Designing a minibinder for a nucleoside-diphosphate kinase regulator

The surface this binder covers is a patch of strands, loops and short helices, with hydrophobic side chains bordered by charged ones. It belongs to a nucleoside-diphosphate kinase regulator from Chitinophagaceae, possibly a single domain of that protein.

Target sequence: MKNKAKTPAAVKKHLLLTSDDHELLLFYLKGGTEVKSFDRSNIAALQEELKRAQLVDKADFPRDVVKINSRVKVKMEGKKEAMEFTVVTPDKADIRERKISVLAPVGTALLGFRKGQQVQWEVPAGKKTFTILEVKNE

Starting binder, 68 residues: QEFKSKEEQEVFFYLFVKGYLSGEDLAFREKMSEEVKKEMFEKGFKIKNPEELKKFLKEFIKKEKEKQ

Predicted structure:
């Protein structure tokens, strides 16, 4: 049971990452303390994806693919207004600045997804579909 | 920028805290009354430090479990 939504078009099994992001993810996953803060099944799934990651130089990384430090705008099903937040490393997470850890379920679900794709998340009103409207990688 | 509504704040808070709670604690949260969920949101949303927020959430849920 994954919290991760899938595109119907066989968005395939290789997570796109820069080399820097790959190293950061491995560093935090080895850190132990922050891994313990998150659900173990979600972390295990991310670890498997990291083994199969396709590394892309930063200069060639697609501008519309979510990576660490991406500013992401999503729209929840049934709402007109978009929500904006930044995917960050765990040490930079900050709810008031709208910074969500890449190791949190929301962050791991977004990693590697593109503008136009959808993810499903549980919110207080139940499971909802969110559409990625914008990805800014600067 | 600032959140546009309390509903947006609650959705974002919920998505944020899913990173700090186990699946068991999340399931328990879903059983809590709406008043208790709002209390957790209102107190937790004010906490800036991620480590303090994590501690607050775990303690809040533990205390709610013990009220049975």
């Amino acid at each position: 049971m994954k919290n991760k939504a899938k595109t119907p078009a066989a968005v395939k099994k290789h997570l796109l990452l820069t080399s820097d992001d790959h190293e950061l993810l491995l560093f935090y996953l080895k850190g132990g303390t922050e891994v313990k803060s998150f659900d173990r099944s979600n972390i295990a799934a991310l670890q498997e994806e990291l083994k199969r990651a396709q590394l892309v130089d930063k200069a060639d990384f697609p501008r519309d693919v979510v990576k660490i430090n991406s500013r992401v705008k999503v729209k929840m099903e049934g709402k007109k207004e978009a929500m904006e937040f930044t995917v960050v490393t765990p040490d930079k997470a900050d709810i008031r600045e709208r910074k969500i850890s890449v190791l949190a379920p929301v962050g791991t679900a977004l990693l590697g997804f593109r503008k136009g794709q959808q993810v499903q998340w549980e919110v207080p009103a139940g499971k909802k579909t969110f559409t990625i409207l914008e990805v800014k990688n600067e | 920028q600032e959140f546009k509504s309390k509903e947006e704040q609650e959705v974002f808070f919920y998505l944020f805290v899913k990173g700090y709670l186990s699946g068991e604690d999340l399931a328990f949260r879903e059983k809590m009354s709406e008043e208790v969920k709002k209390e957790m949101f209102e107190k937790g949303f004010k906490i800036k430090n991620p480590e303090e927020l994590k501690k607050f959430l775990k303690e809040f849920i533990k205390k709610e479990k013990e009220k049975q």

Every structure and outcome here is a computed prediction, with no experimental affinity data behind it. The binder's first helix lies across target Met83, Ile95, Ile100 and Trp121. Edits always name binder residues, and each candidate is compared with the baseline, the best design so far, which changes only when a candidate beats it.

Is the p.Gly19Tyr candidate worse at binding than the baseline?

Prediction: Yes, worse. Binder Gly19, in the first helix, grazes target Ser37, Phe38, Ala104 and Pro105. With tyrosine, no reliable binding pose emerges, perhaps because the ring overfills a space that suits glycine.

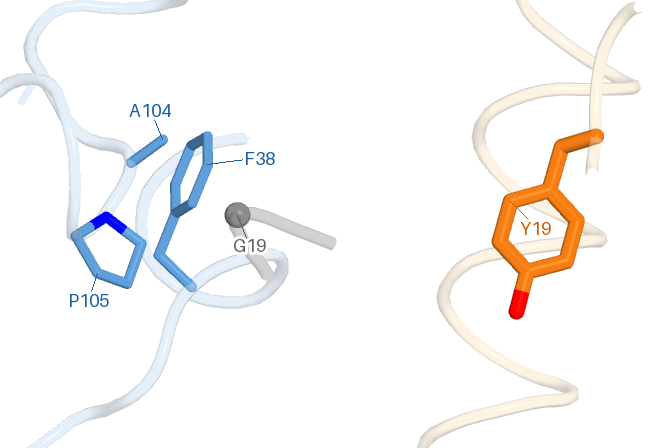
The p.Gly19Tyr candidate laid onto the earlier pose near target Phe38, Ala104 and Pro105, with the old residue gray, the new orange and the target's residues blue. Each close-up shows one of several predicted models, with close polar atoms joined by dashes; a bond that most other predictions lack is treated as absent in the text.

What is the effect of p.Phe13Tyr on binding?

Prediction: Negative. Binder Phe13 rests against target Ile95, whereas the tyrosine version cannot be placed with confidence. A hydroxyl may be costly to bury in this nonpolar contact.

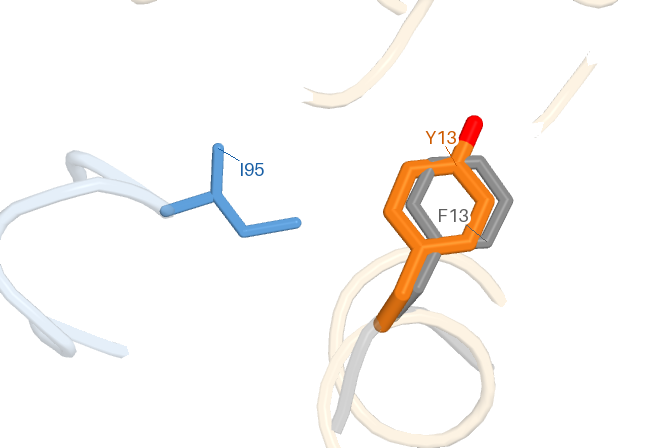
The p.Phe13Tyr edit beside target Ile95.

Does p.Lys18Ala improve or worsen binding?

Prediction: It worsens it. Binder Lys18 lies against target Pro105 and hydrogen-bonds to the backbone of Glu122. Alanine leaves the pose uncertain, plausibly because it lacks both the reach and the side-chain donor.

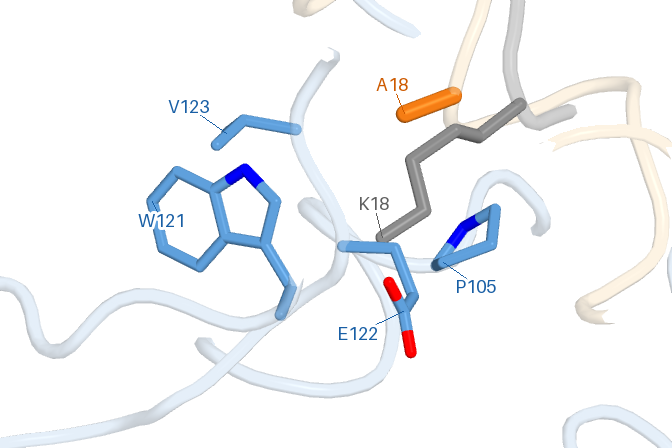
The p.Lys18Ala edit near target Pro105, Trp121, Glu122 and Val123.

What does p.Phe41Tyr do to affinity?

Prediction: It lowers it. Binder Phe41, in the third helix, has no consistent contact with the target, yet tyrosine yields no dependable pose. Interface contacts do not explain this.

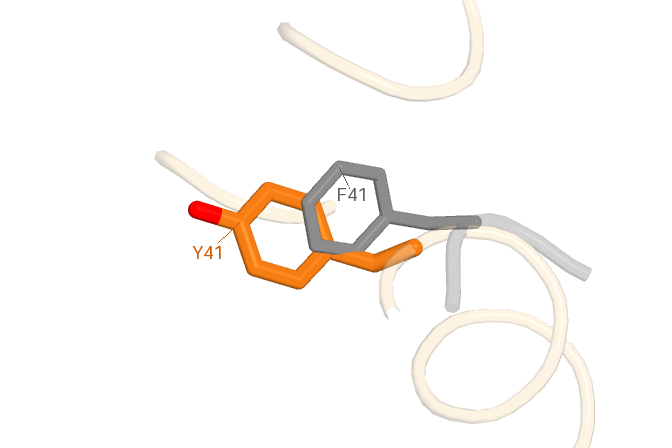
The p.Phe41Tyr candidate laid onto the earlier pose, with no target residue close enough to draw.

Should I worry about what p.Glu2Lys does to binding?

Prediction: No, it seems to leave binding alone. In the binder's opening loop, both residues make a backbone hydrogen bond to target Arg98, which may be why reversing the charge matters little. Glu2 stays.

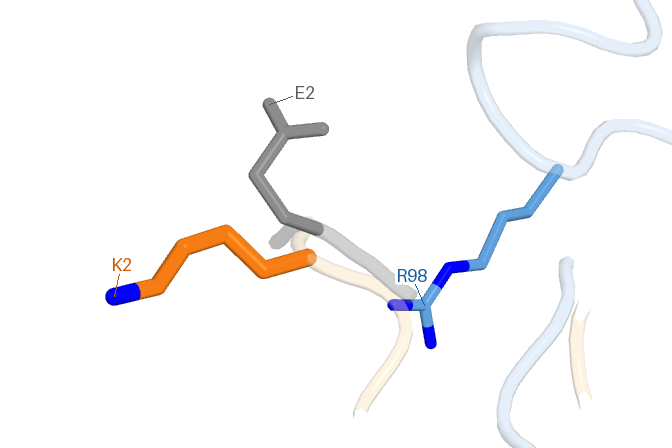
The p.Glu2Lys edit beside target Arg98.

Does the p.Tyr14Phe candidate bind worse than the baseline?

Prediction: No, they are comparable. Phenylalanine keeps the tyrosine's contacts with target Val123 and Pro124 and adds Glu122, while binder Phe16 loses target Ala93. The hydroxyl looks dispensable, but with no gain Tyr14 stays.

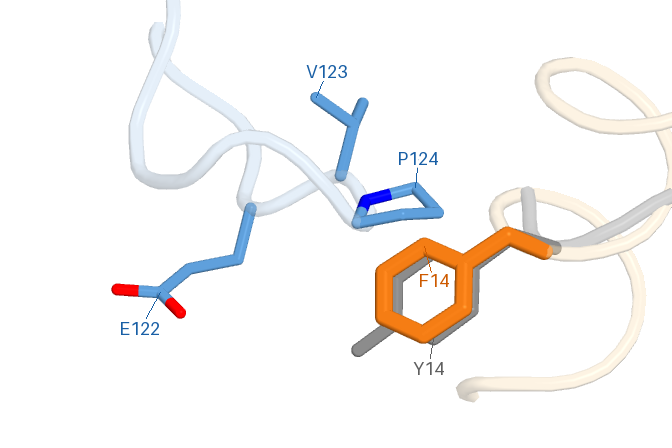
The p.Tyr14Phe edit near target Glu122, Val123 and Pro124.

How does p.Phe12Trp affect binding?

Prediction: Negatively. Binder Phe12 nestles among target Met83, Phe85, Ile95, Arg98 and Ile100. Tryptophan gives no convincing pose, suggesting that this largely hydrophobic pocket has little room for a double ring.

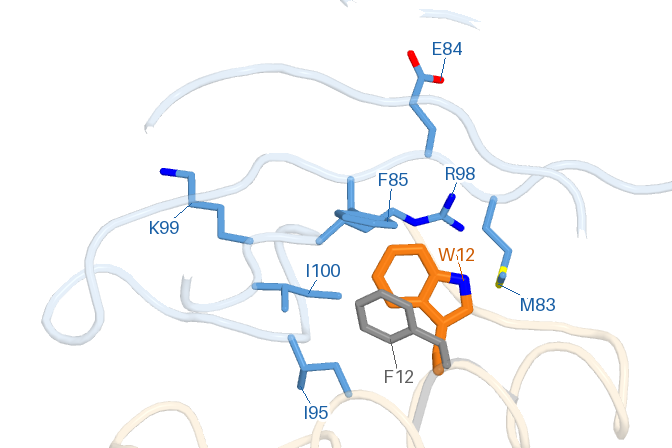
The p.Phe12Trp edit among target Met83, Phe85, Ile95, Arg98 and Ile100.

Can you tell me whether p.Tyr20Phe helps or hurts binding?

Prediction: It hurts. Binder Tyr20 only brushes target Ser37, Phe38 and Ala93, yet without its hydroxyl the pose becomes doubtful. Such light contacts offer no clear explanation.

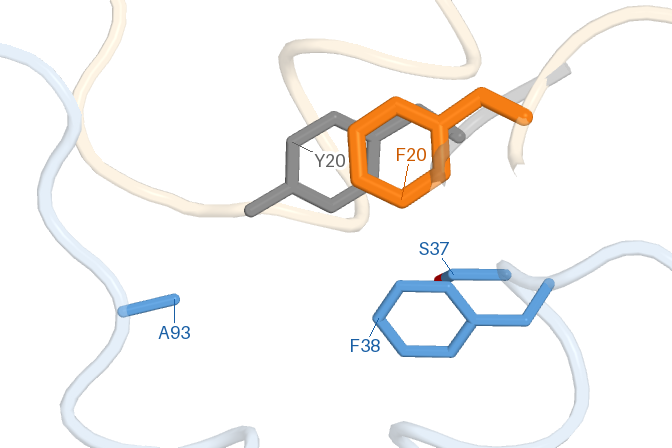
The p.Tyr20Phe edit near target Ser37, Phe38 and Ala93.

What do p.Phe16Val and p.Lys54Tyr together do to affinity?

Prediction: They lower it. Binder Phe16 covers target Ala93, Asp94, Ile95 and Ile100, while Lys54, in the binder's fourth helix, meets target Ser37. The pair yields no reliable pose. Valine may leave a hydrophobic gap, but neither edit can be blamed separately.

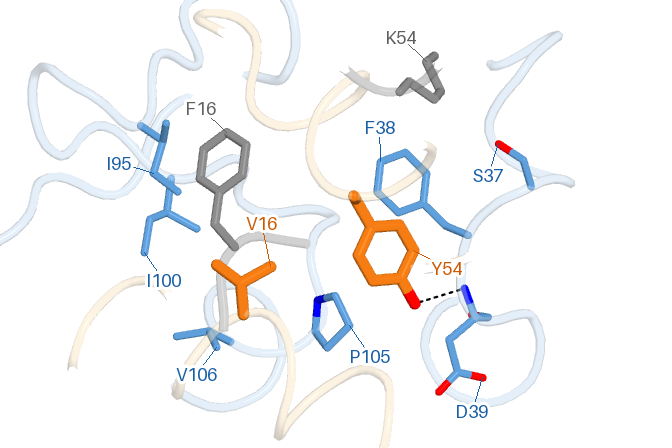
The p.Phe16Val and p.Lys54Tyr edits with target Ser37, Phe38, Ile95 and Ile100.

Is p.Tyr14Met any cause for worry about binding?

Prediction: No, binding holds about steady. Methionine keeps the contact with target Pro124 but gives up Val123. Like phenylalanine, it suggests that this position tolerates different sizeable hydrophobic groups. The baseline is unchanged.

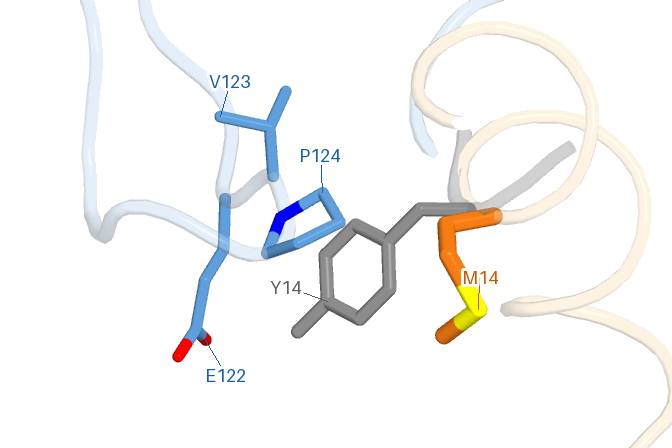
The p.Tyr14Met edit near target Glu122, Val123 and Pro124.

Is the p.Gly44Ala candidate a weaker binder than the baseline?

Prediction: No, it is far better, and becomes the baseline. Gly44, in the binder's third helix, has no lasting target contact; alanine just reaches target Ile95, while binder Leu15 loses target Val106. That hardly explains so large a gain. Alanine favors helices more than glycine does, so it may steady the binder's fold.

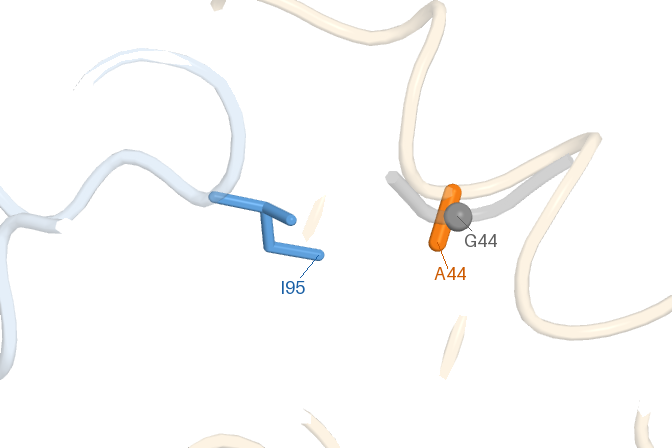
The p.Gly44Ala edit near target Ile95, with the old binder laid onto the new pose.

What is the effect of p.Glu2Val on binding?

Prediction: Positive, so it is carried forward. Valine retains the backbone hydrogen bond to target Arg98 and adds packing against Arg96 and Arg98, and binder Ser5 gains a hydrogen bond to target Glu81. Since lysine earlier made little difference, nonpolar contact with the arginines' carbon chains seems more useful here than charge.

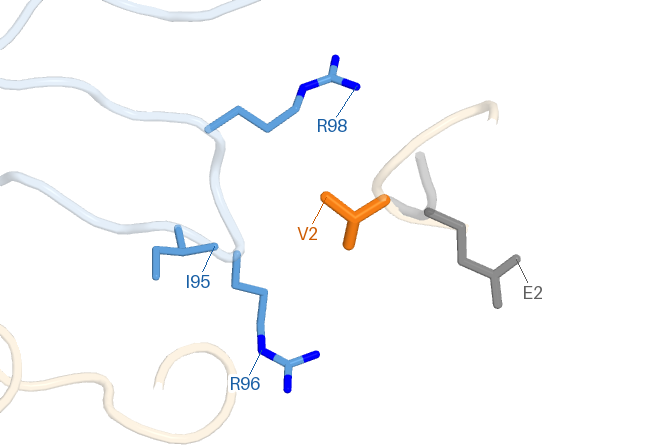
The p.Glu2Val edit near target Ile95, Arg96 and Arg98.

Do p.Glu8Met and p.Lys48Ile together improve or worsen binding?

Prediction: They worsen it greatly. In the baseline, binder Glu8 skims target Ala82, Met83, Glu84 and Arg98, and the binder's loop residue Lys48 skims target Asp94. With both replaced, the pose is uncertain. Charges may suit these polar margins, though the edits' separate effects are unknown.

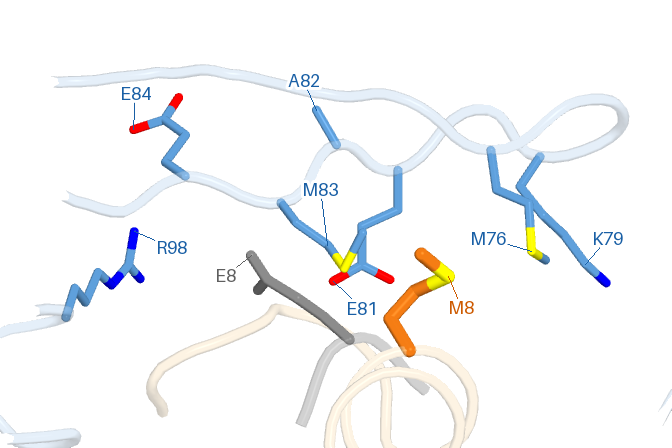
The p.Glu8Met edit near target Ala82, Met83, Glu84 and Arg98.

What does p.Lys18Tyr do to affinity?

Prediction: It lowers it sharply. Tyrosine keeps the hydrogen bond to the target's Glu122 backbone but trades Pro105 for Trp121 and Val123. Binder Tyr14 and Glu30 both lose target Pro124. Binder Glu7 swaps its salt bridge with target Lys79 for hydrogen bonds to the backbone of Lys80 and Glu81, coming close to Glu81's like charge. The bulky ring appears to shift the whole helix.

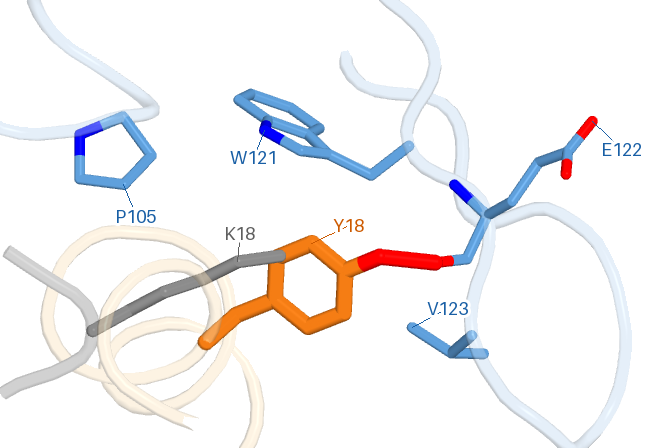
The p.Lys18Tyr edit among target Pro105, Trp121, Glu122 and Val123.

Should I be concerned about binding with p.Ser5Lys?

Prediction: Yes, it becomes much worse. Binder Ser5, just before the first helix, hydrogen-bonds to target Glu81. Lysine could in principle pair with that acid, yet no dependable pose results. A short hydroxyl-bearing side chain may fit better, and serine often caps the start of a helix.

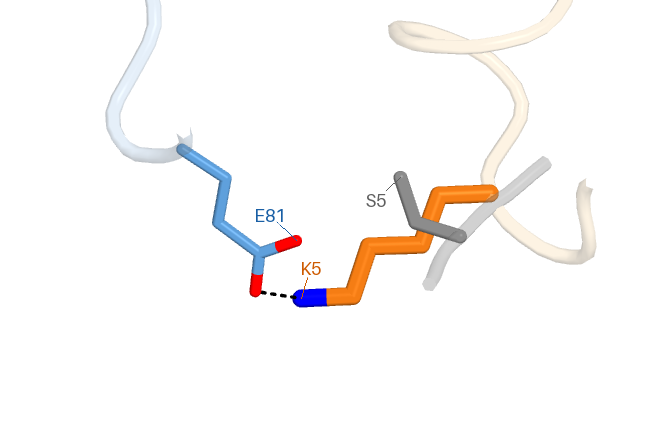
The p.Ser5Lys edit beside target Glu81.

Does the candidate with p.Ser5Gly and p.Ala44Tyr bind worse than the baseline?

Prediction: Yes, far worse, and it cannot be positioned reliably. Glycine removes the hydroxyl available to target Glu81, while tyrosine puts a large ring where alanine only grazes target Ile95. Either edit, or both, could be responsible.

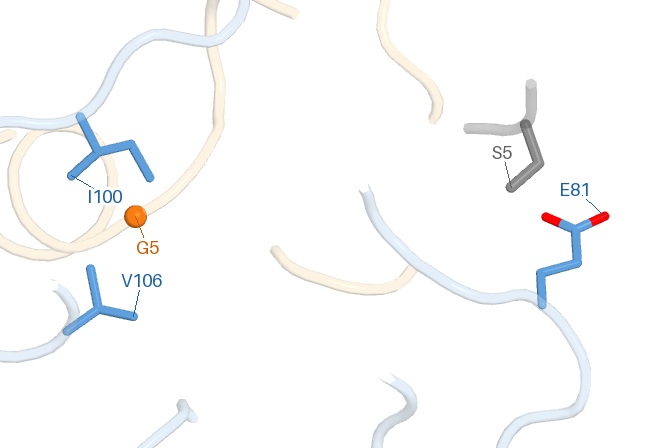
The p.Ser5Gly edit, with the candidate laid onto the earlier pose and target Glu81, Ile100 and Val106 drawn.

What is the joint effect of p.Lys18Gln and p.Met40Phe on binding?

Prediction: Positive, and both are kept. Glutamine preserves lysine's contact with target Pro105 and its hydrogen bond to the Glu122 backbone. Position 40, in the binder's third helix, has no steady target contact before or after. Binder Phe3 now reaches target Ile95, and binder Lys54 forms a salt bridge with target Glu34. Neither edit can take the credit alone.

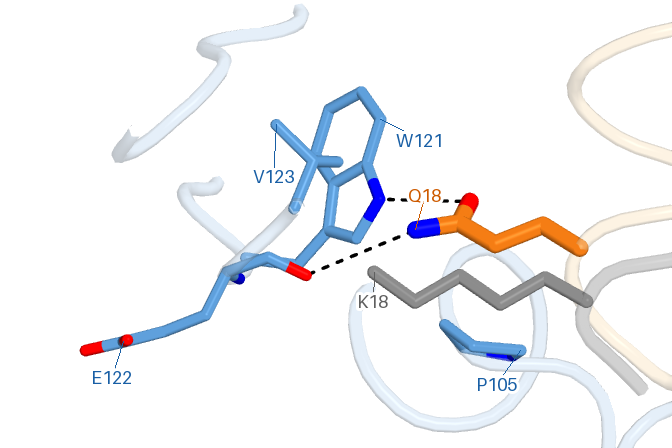
The p.Lys18Gln edit among target Pro105, Trp121, Glu122 and Val123.

The best design overall carries p.Glu2Val, p.Lys18Gln, p.Met40Phe and p.Gly44Ala. It is predicted to bind far better than the starting design, with a confidently modelled interface.

Final sequence: QVFKSKEEQEVFFYLFVQGYLSGEDLAFREKMSEEVKKEFFEKAFKIKNPEELKKFLKEFIKKEKEKQ

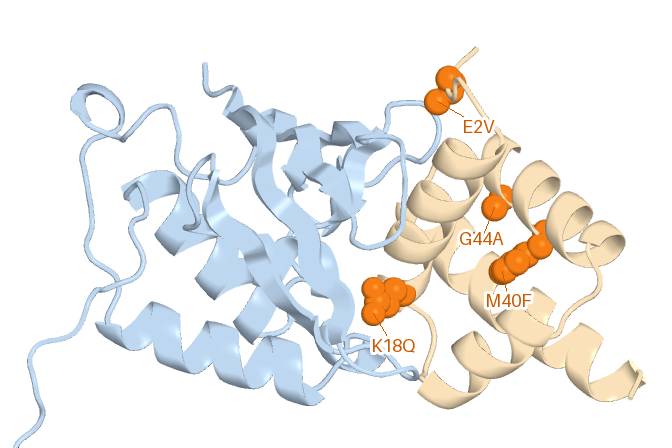
The whole final complex, with the target pale blue, the binder pale orange and side chains that differ from the start as orange spheres.

So what does this target want from a binder? The predictions favor hydrophobic cover for target Ile95 and its neighbors. Binder Phe12, Phe13 and Phe16 form the center, joined around Ile95 by Phe3, Phe45 and Leu53, while binder Val11 and Leu15 cover target Met83 and Trp121. Position 14 accepts tyrosine, phenylalanine or methionine.

Around that center, the predictions favor valine at binder position 2 against target Arg96 and Arg98, serine at 5 facing Glu81, and a slender hydrogen-bond donor at 18 that reaches both Pro105 and the Glu122 backbone. Binder Glu8 and Lys54 end up in salt bridges with target Arg98 and Glu34, respectively. Small residues suit positions 19 and 44: glycine at the first and alanine at the second.

The predictions argue against larger rings at binder positions 12 and 19, alanine or tyrosine at 18, lysine at 5, adding a hydroxyl to Phe13 or Phe41, and removing the one on Tyr20.